Fitting an antibody to a charged surface of a PadR regulator

A surface rich in lysines and acidic side chains is awkward to bind. Its charges are comfortable in water, and a binder that covers them must offer partners in return, while also fitting the tyrosines and aliphatic groups between them. The target here, a bacterial DNA-binding transcriptional regulator of the PadR family, presents such a surface across its strands and the neighbouring loops and helices.

Target sequence: MENKILRKLFLGFIHIHILYHADKEGIYGSWMLEELKGHGYDISAGTLYPILHQMEKDGLLYKKEIKVEGHIRKYYGATGQGVEVMKEARVKAYELFKEIK

The binder is an antibody Fv, starting from: VH: QVQLVESGGGVVQPGRSLRLSCAASGFTFRRTFMHWVRQAPGKGLEWVAVISPGGNLISYIESVKGRFTISRDNSKNTLYLQMNSLRVEDTAVYYCALELFVSDPEVYNWGQGTLVTVSS VL: DVVMTQSPLSLAVTLGQPASISCRSTQSSESSDLSDYVNWFQQRPGQSPRRLIYKASNRDSGVPDRFSGSESGTDFTLKISRVEAEDVGLYYCMQNYFIPSTFGQGTKVEIK

Modelled complex:
């Protein structure tokens, strides 16, 4: 049974995972789904892809669209603004961890 | 200032191998799509290969698949092209090119090129 | 592979006169505007290429305003309003939406 507060928190963590990997190496949707599964997140494409789209609209991600072997792939990288958001989130996450441990 | 410097070209016989390098500076290398583009003497530009920032997308033109390998080392800001089983038709100047999209406008720059000659 | 067909392949122009180079793609994008992925490059004799135009119509940094690009569907045009001696060289269109990326055949611009 999923707790509503934990769901909101985990969606928040997923945004930071997105920014990290987009900055580090660039991402695309199906790759990010597998990466998040490897971290233990159970997220669907129907949830992840709108998050990516909204983050691009918010100026946190750049998008490059390519067609490879008959498939369209939307590739995302982090903007400078996205990197600053990740840095702020890192500070807050560390402060929270120190307080509650 | 953006700089791309290719090296590793030379004269080799068909069937031999060469490894090209492209040293990069003046930009955030780990955020680029990197390309190899070649130009045979007196001919036009031909795209050869691409590698994504993290190496999770790699693609080649059909004529080099199985023979060429693109790779990158983001800690050394260096792009590579391992060319095996070289053929006479691979004779060309090889350019590395960067595609950076963390800024607007996008950046697209070329190195000076390195000549690969494949002949008996 | 998407073919980018340039016309003409060779162009001799009097100094100060306009020049126009066309480029046609054999395909369009179904989910994006192909023009967002079309570039024009200039290659002067003995030099590596440099980008002139990105996204079909935007001049790259440092490119003189006599260069302009336009599009209509899958047709793309590079124009030089007044050709100067330094404009001699090869011009290529390129699409970077479909992988493999493809260049046009090139257009040689000369002064007559």
């Amino acid at each position: 049974m999923e707790n509503k507060i934990l769901r909101k928190l985990f969606l928040g963590f997923i945004h930071i995972h997105i920014l990290y990997h987009a900055d580090k190496e660039g991402i695309y949707g199906s790759w990010m789904l597998e990466e998040l599964k490897g971290h233990g997140y159970d997220i669907s494409a129907g949830t992840l892809y709108p998050i990516l789209h909204q983050m691009e609209k918010d100026g946190l991600l750049y998008k490059k669209e390519i067609k490879v072997e008959g498939h369209i792939r939307k590739y995302y990288g982090a903007t400078g603004q996205g990197v600053e958001v990740m840095k702020e989130a890192r500070v807050k996450a560390y402060e929270l961890f120190k307080e509650i441990k | 200032q953006v700089q791309l410097v290719e090296s590793g070209g030379g004269v080799v016989q068909p069937g031999r191998s060469l490894r090209l390098s492209c040293a990069a500076s003046g930009f955030t290398f780990r955020r680029t799509f990197m390309h190899w583009v070649r130009q045979a003497p007196g001919k036009g530009l031909e795209w050869v290969a691409v590698i994504s920032p993290g190496g999770n997308l790699i693609s080649y033109i059909e004529s080099v698949k199985g023979r060429f390998t693109i790779s990158r080392d983001n800690s050394k800001n260096t792009l590579y092209l391992q060319m095996n089983s070289l053929r006479v038709e691979d004779t060309a100047v090889y350019y590395c090119a960067l595609e950076l999209f963390v800024s607007d406008p996008e950046v697209y720059n070329w190195g000076q090129g390195t000549l690969v000659t494949v002949s008996s | 592979d998407v073919v980018m067909t340039q016309s003409p392949l060779s162009l001799a122009v009097t100094l100060g006169q306009p020049a126009s180079i066309s480029c046609r793609s054999t395909q369009s994008s179904e989910s994006s505007d192909l023009s967002d992925y079309v570039n024009w490059f200039q290659q002067r004799p003995g030099q590596s290429p440099r980008r002139l135009i990105y996204k079909a119509s935007n001049r790259d940094s440092g490119v003189p305003d006599r260069f302009s690009g336009s599009e209509s569907g899958t047709d793309f045009t590079l124009k030089i309003s007044r050709v100067e001696a330094e404009d001699v060289g090869l011009y290529y269109c390129m699409q970077n939406y479909f992988i493999p990326s493809t260049f046009g055949q090139g257009t040689k611009v000369e002064i007559k």

Binder residues are marked HC (heavy chain) or LC (light chain), and unmarked residues belong to the target. Numbering is sequential along each chain, not by an antibody scheme. All structures and changes in binding are computed, and none is confirmed by measurement. Each step edits the baseline, the best design so far, and is compared with it.

1. HC S52R + HC L57V is predicted to be neutral. In CDR-H2, HC Ser52 rests against Tyr75; arginine also reaches Tyr28 and hydrogen-bonds to it and to the Glu25 backbone. HC Val57 gives up the leucine's packing with Ile66 and Arg73, only grazing Ile66 and Val68. The pose shifts and HC Arg30 loses its salt bridge to Asp23, so gains and losses may cancel. The baseline stays.

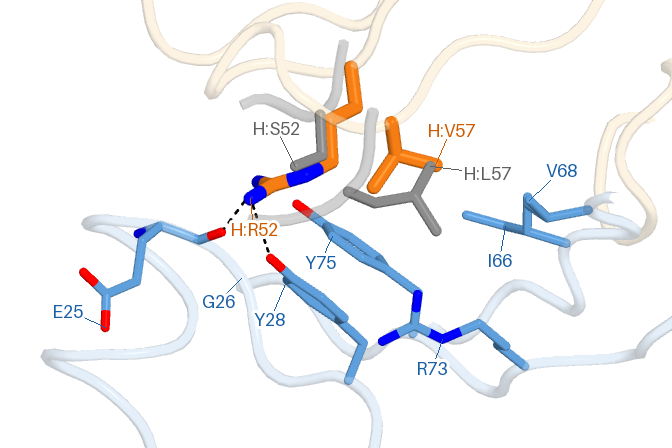
HC S52R + HC L57V near Glu25, Tyr28, Ile66 and Tyr75, with old side chains gray, new ones orange and target residues blue. Here and below, any dashes link polar atoms that lie close in one sampled model; the text follows the consensus of the predictions, so the two can differ.

2. HC P53L leaves the modelled interaction about as strong as before. This CDR-H2 proline touches Glu25 and Tyr75, while leucine keeps only Glu25. HC Leu57 picks up Tyr75, which may compensate. The proline is retained.

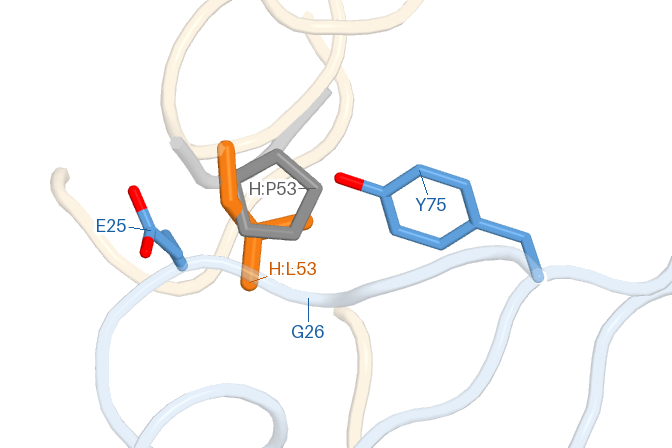
HC P53L beside Glu25, Gly26 and Tyr75.

3. With HC R31K, no change in binding is expected. Lysine preserves the positive charge and the salt bridge from CDR-H1 to Asp23, although neighbouring HC Arg30 trades its own bridge for a hydrogen bond to the Lys24 backbone. Either cation seems to serve, and the edit is set aside.

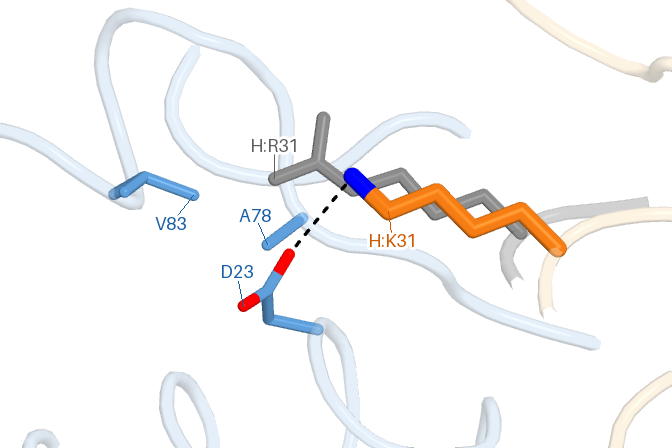
HC R31K with Asp23, Ala78 and Val83.

4. HC S52D + HC V102I is predicted to be neutral. HC Asp52 adds a hydrogen bond to Tyr75, but HC Asn56 loses one to the same tyrosine. In CDR-H3, HC Val102 lies against Tyr62 and bonds to it through the backbone, whereas the larger isoleucine only brushes Tyr62 and Ala78. Neither edit is kept.

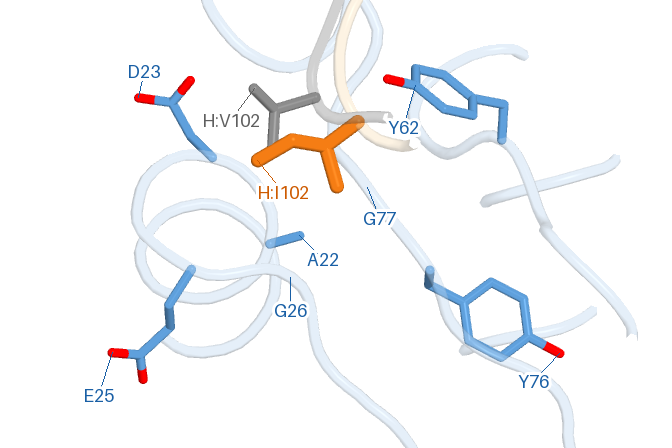
HC V102I near Asp23, Tyr62 and Tyr76, with the old binder laid onto the new pose.

5. For HC G54R + LC S29L, the modelled interaction holds steady. HC Gly54 makes a backbone hydrogen bond with Glu25. Arginine instead forms a salt bridge with Glu25, touches Trp31 and bonds to the backbones of His21 and Gly26. However, the bridge from HC Arg30 to Asp23 disappears, and LC Leu29 in CDR-L1 loses the serine's faint contact with Glu25's fellow acid, Glu65. The baseline stands.

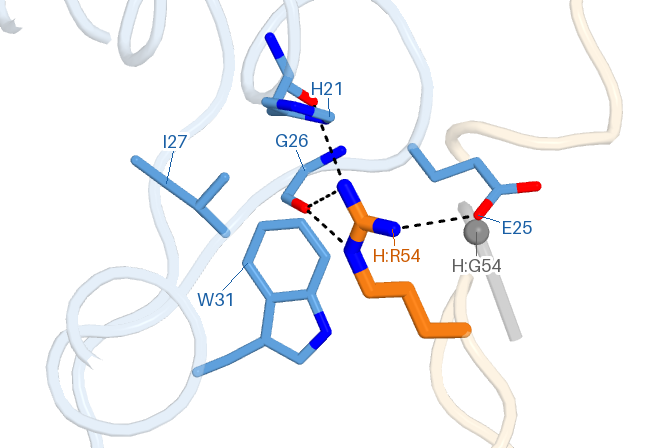
HC G54R among His21, Glu25, Gly26 and Trp31.

6. HC L57M + LC F98V is expected to bind about as well as the baseline. HC Met57 keeps Ile66 but lets go of Arg73, and LC Val98 in CDR-L3 meets Lys67 as the phenylalanine does. That contact apparently needs no aromatic ring. The pair is not adopted.

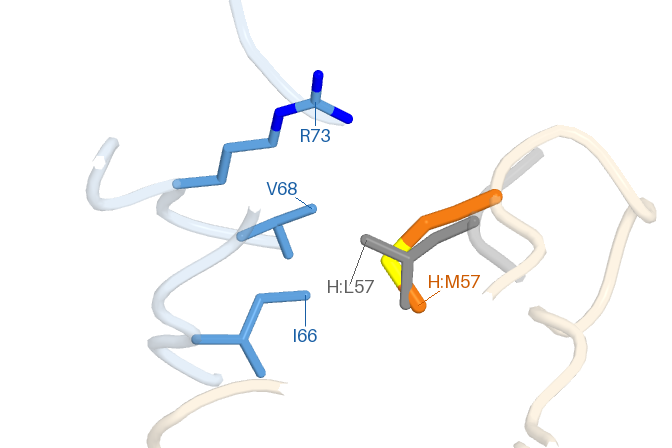
HC L57M next to Ile66, Val68 and Arg73.

7. HC L57Q + HC V102Y is predicted to be neutral. HC Gln57 stays against Ile66 and uses its amide to hydrogen-bond with Arg73, which leucine merely touches. HC Tyr102 extends from Tyr62 to Thr79 but lacks the valine's backbone bond to Tyr62. These look like even exchanges, and the baseline remains.

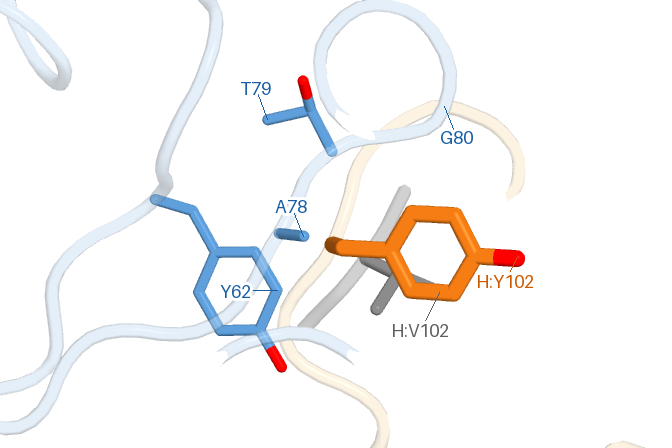
HC V102Y beside Tyr62, Ala78, Thr79 and Gly80.

8. HC S52A + LC S29D makes no appreciable difference to predicted binding. HC Ala52 contacts Tyr75 as serine does, so the hydroxyl seems dispensable. LC Asp29 turns a glancing contact with Glu65 into a salt bridge with Lys67, but LC Glu30 loses its bridge to that lysine. One acid has effectively replaced another, and the edits are dropped.

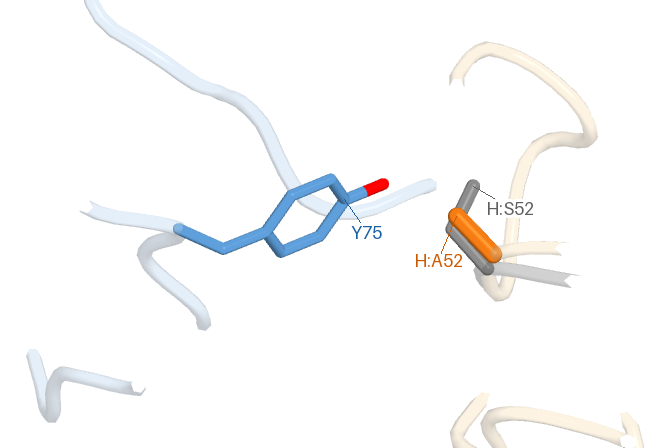
HC S52A against Tyr75.

9. HC L57Y is expected to be a much weaker binder. The ring leaves the leucine's partners, Ile66 and Arg73, for Val68 and Tyr75. HC Asn56 loses its hydrogen bonds to Gly26 and Tyr75, and Glu65 loses its bond from LC Ser31 while LC Asp33 brings a like charge close. A bulky, rigid ring probably disturbs a spot that accepts slimmer side chains. Leucine stays.

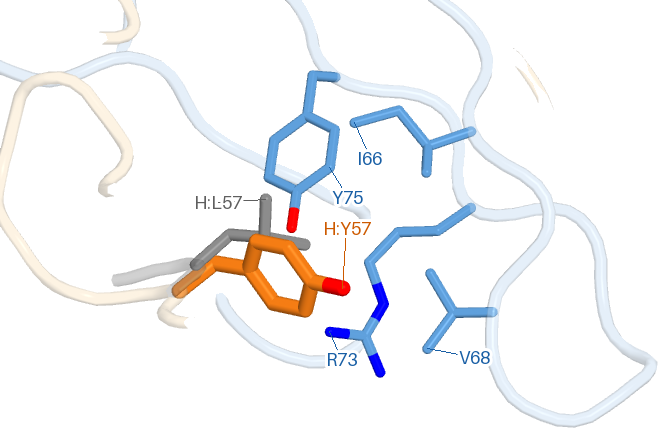
HC L57Y among Ile66, Val68, Arg73 and Tyr75.

10. HC S52L + LC N96D is predicted to be neutral. HC Leu52 adds Tyr28 to the serine's contact with Tyr75. In CDR-L3, LC Asn96 only skims Lys64 and Ile66, while aspartate forms a salt bridge with Lys64. That lysine already pairs with HC Glu99, which may limit the benefit, and HC Asn56 again loses hydrogen bonds. Neither edit carries forward.

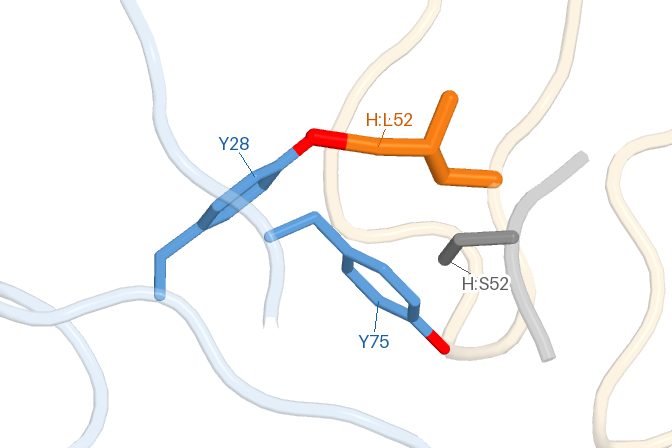
HC S52L with Tyr28 and Tyr75.

11. With HC F33W, the modelled interaction gets stronger. The CDR-H1 phenylalanine lies against Lys64 and Tyr75; tryptophan keeps both and adds packing and a hydrogen bond with Tyr62. The larger ring and its NH donor plausibly suit this mix of tyrosines and a lysine's hydrocarbon stem. The pose shifts, costing CDR-H2 contacts with Glu25 and Gly26 but letting LC Tyr37 bond to the Lys63 backbone and LC Asn96 to Lys64. This becomes the baseline.

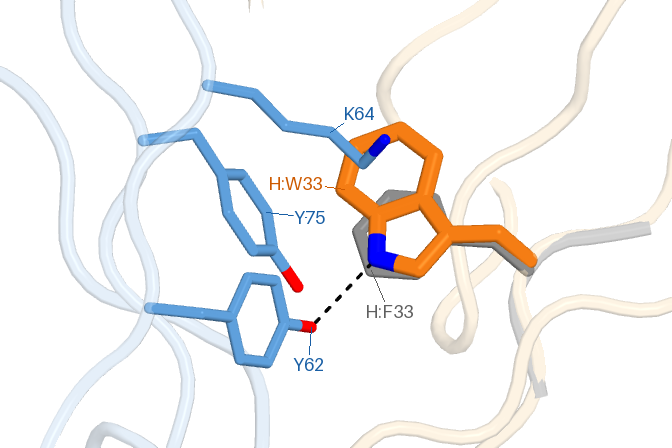
HC F33W with Tyr62, Lys64 and Tyr75, the old binder laid onto the new pose.

12. HC E99M is predicted to be strongly deleterious. The CDR-H3 glutamate forms a salt bridge with Lys64, whereas methionine finds no lasting partner, and HC Phe101 also loses touch with the lysine. The likely cost is covering a positive charge without its counter-charge. The glutamate is kept.

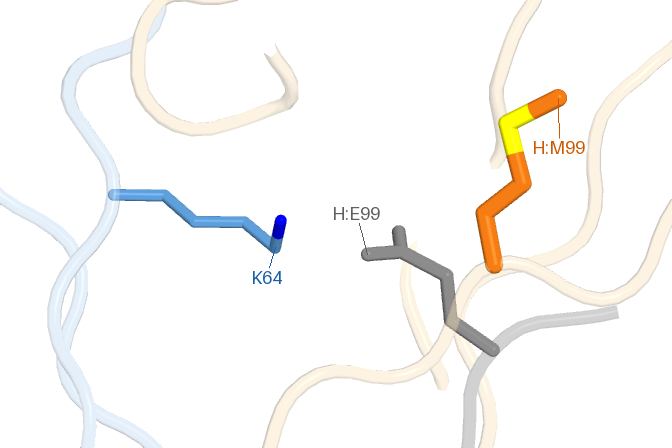
HC E99M and Lys64.

13. HC L57T + LC S29D leaves expected binding about level. HC Thr57 exchanges the leucine's packing, now with Ile66 and Tyr75, for a hydrogen bond to Tyr28, perhaps an even trade. LC Ser29 hardly reaches Glu65, and in this pose aspartate makes no stable target contact. The baseline is unchanged.

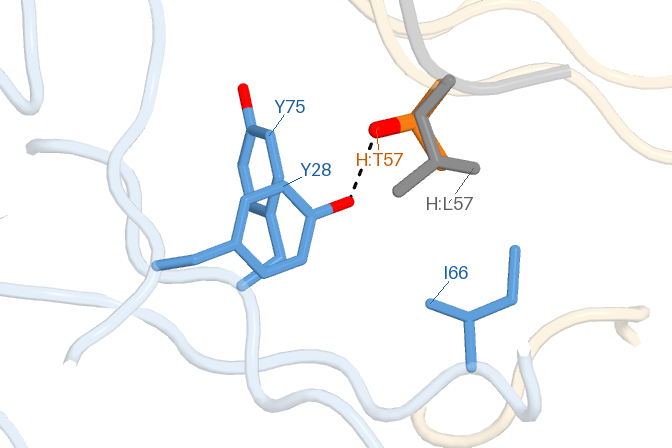
HC L57T near Tyr28, Ile66 and Tyr75.

14. HC F101N + HC V102Y is expected to be a stronger binder. HC Asn101 keeps the phenylalanine's contact with Tyr62 but releases Lys64. Where HC Val102 touches just Thr79, tyrosine spreads over Thr79, Gly80 and Val83 and makes a backbone hydrogen bond with Gly80. HC Asn56 and HC Ser59 also gain hydrogen bonds. The tyrosine appears in the neutral pair of step 7, so any benefit may depend on the new pose or the smaller neighbour, and neither edit can take sole credit. Both enter the baseline.

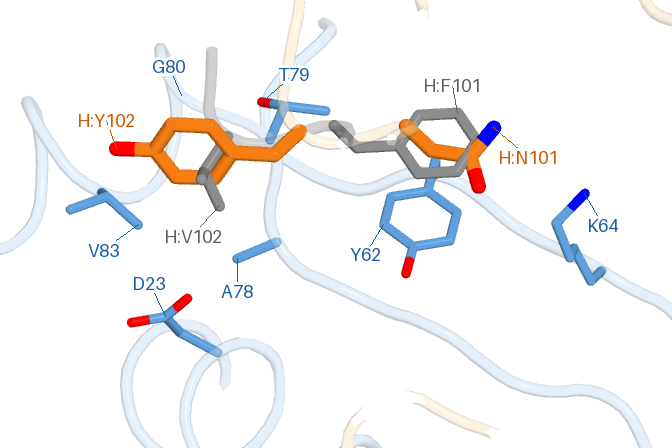
HC F101N + HC V102Y with Tyr62, Lys64, Thr79, Gly80 and Val83.

15. HC S52T + HC G54A is predicted to be beneficial. In this baseline HC Ser52 scarcely meets Tyr75 and HC Gly54 has no persistent contact. Threonine now nestles against Tyr75 and alanine against Glu25, while HC Asn56 bonds to the Glu25 backbone and HC Leu57 reaches Val68. The added methyl groups may fill small gaps, outweighing a lost bond from HC Arg30 to the Asp23 backbone, though their separate effects are unknown. Both are carried forward.

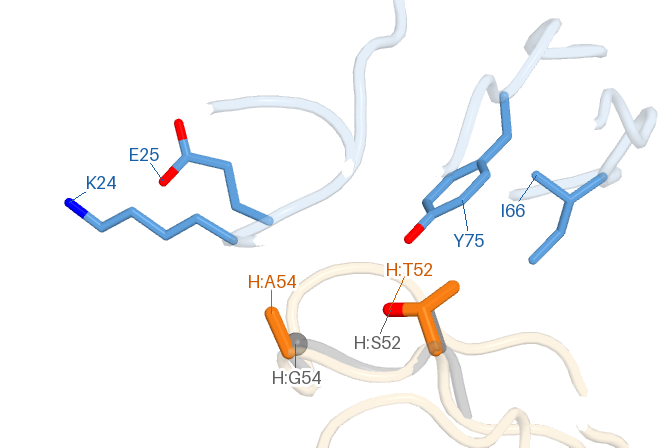
HC S52T + HC G54A near Lys24, Glu25, Ile66 and Tyr75.

16. Under HC N101Q + LC S29F, the modelled interaction gets neither stronger nor weaker. The longer amide of HC Gln101 touches Tyr62 just as asparagine does, and LC Phe29, like the serine, stays clear of the target. With the contacts unaltered, the baseline holds.

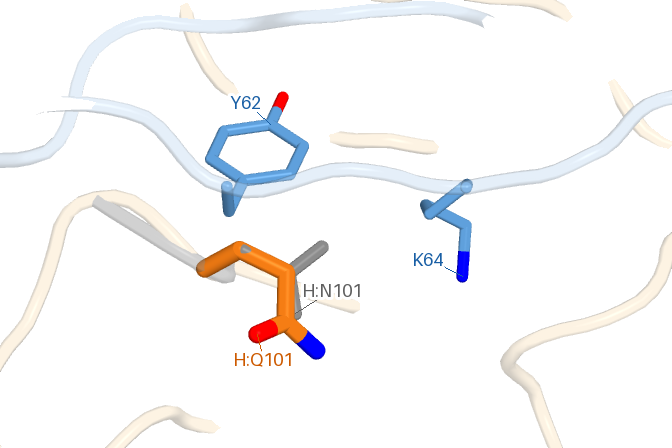
HC N101Q beside Tyr62 and Lys64.

17. HC N101K is predicted to be neutral. Lysine preserves the asparagine's contact with Tyr62, and its charge finds no partner; elsewhere HC Leu57 slips off Val68. The position seems tolerant of different polar side chains, and asparagine remains.

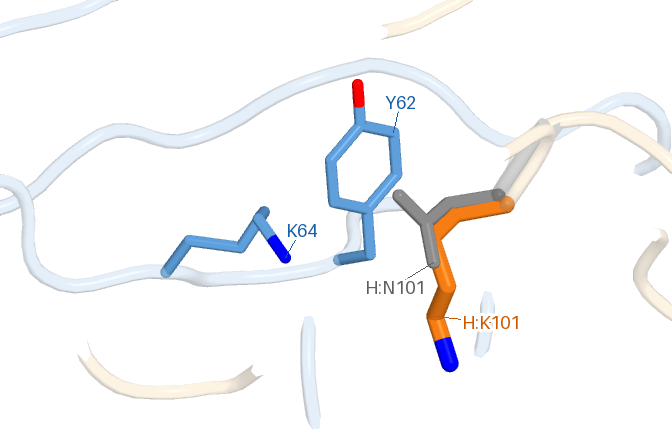
HC N101K near Tyr62 and Lys64.

18. LC Y97F is expected to bind much like the baseline. Removing the hydroxyl in CDR-L3 removes a side-chain hydrogen bond to Glu65, but the ring still lies along Lys63, Lys64 and Glu65, and the backbone bond with Glu65 survives. The hydroxyl therefore seems to add little. Tyrosine is retained.

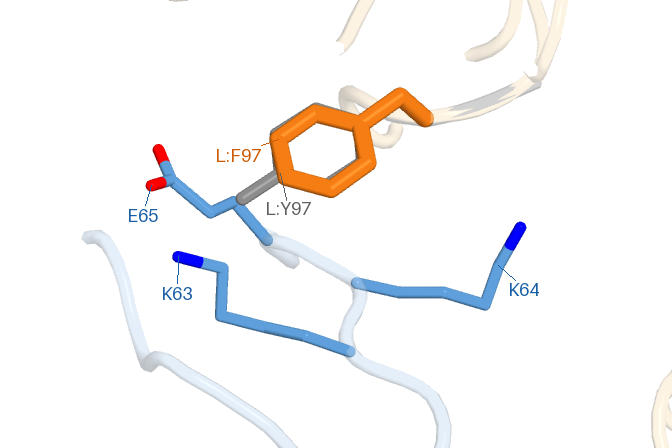
LC Y97F along Lys63, Lys64 and Glu65.

The best design overall comes from step 15 and combines HC F33W + HC S52T + HC G54A + HC F101N + HC V102Y. It is expected to be a much stronger binder than the starting design, and its interface is predicted with confidence.

Final sequence: VH: QVQLVESGGGVVQPGRSLRLSCAASGFTFRRTWMHWVRQAPGKGLEWVAVITPAGNLISYIESVKGRFTISRDNSKNTLYLQMNSLRVEDTAVYYCALELNYSDPEVYNWGQGTLVTVSS VL: DVVMTQSPLSLAVTLGQPASISCRSTQSSESSDLSDYVNWFQQRPGQSPRRLIYKASNRDSGVPDRFSGSESGTDFTLKISRVEAEDVGLYYCMQNYFIPSTFGQGTKVEIK

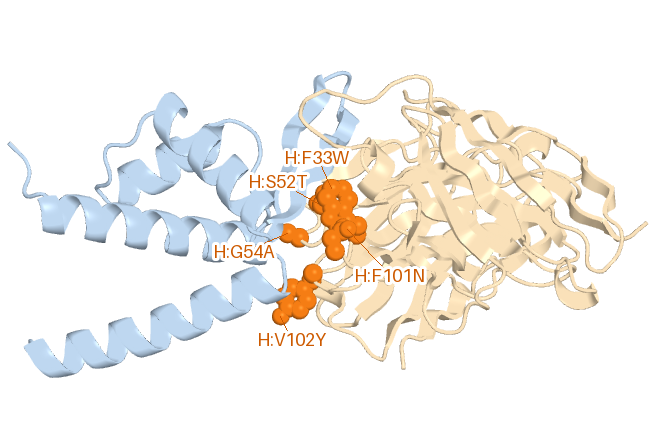
The whole final complex, with the target pale blue, the binder pale orange and side chains that differ from the start as orange spheres.

For this target, the predictions favor a binder that gives Lys64 both an acidic partner, at HC 99, and a large aromatic neighbour, with tryptophan at HC 33 also engaging Tyr62 and Tyr75. They favor tyrosine at HC 102 over Thr79, Gly80 and Val83, together with a polar residue at HC 101, and the small pair of threonine at HC 52 and alanine at HC 54 against Tyr75 and Glu25.

Around this core, the favored design keeps positive charges at HC 30 and HC 31 for Asp23. LC Tyr97 and LC Ile99 run along the strand from Lys63 to Lys67 and make backbone hydrogen bonds with it, with phenylalanine serving equally at LC 97. HC 57 accepts several non-aromatic side chains, and LC 29 offers little to gain.

The predictions argue most strongly against replacing the acid at HC 99 with a hydrophobic residue and against tyrosine at HC 57. They also give little reward for extra salt bridges or hydrogen bonds that come at the expense of existing ones.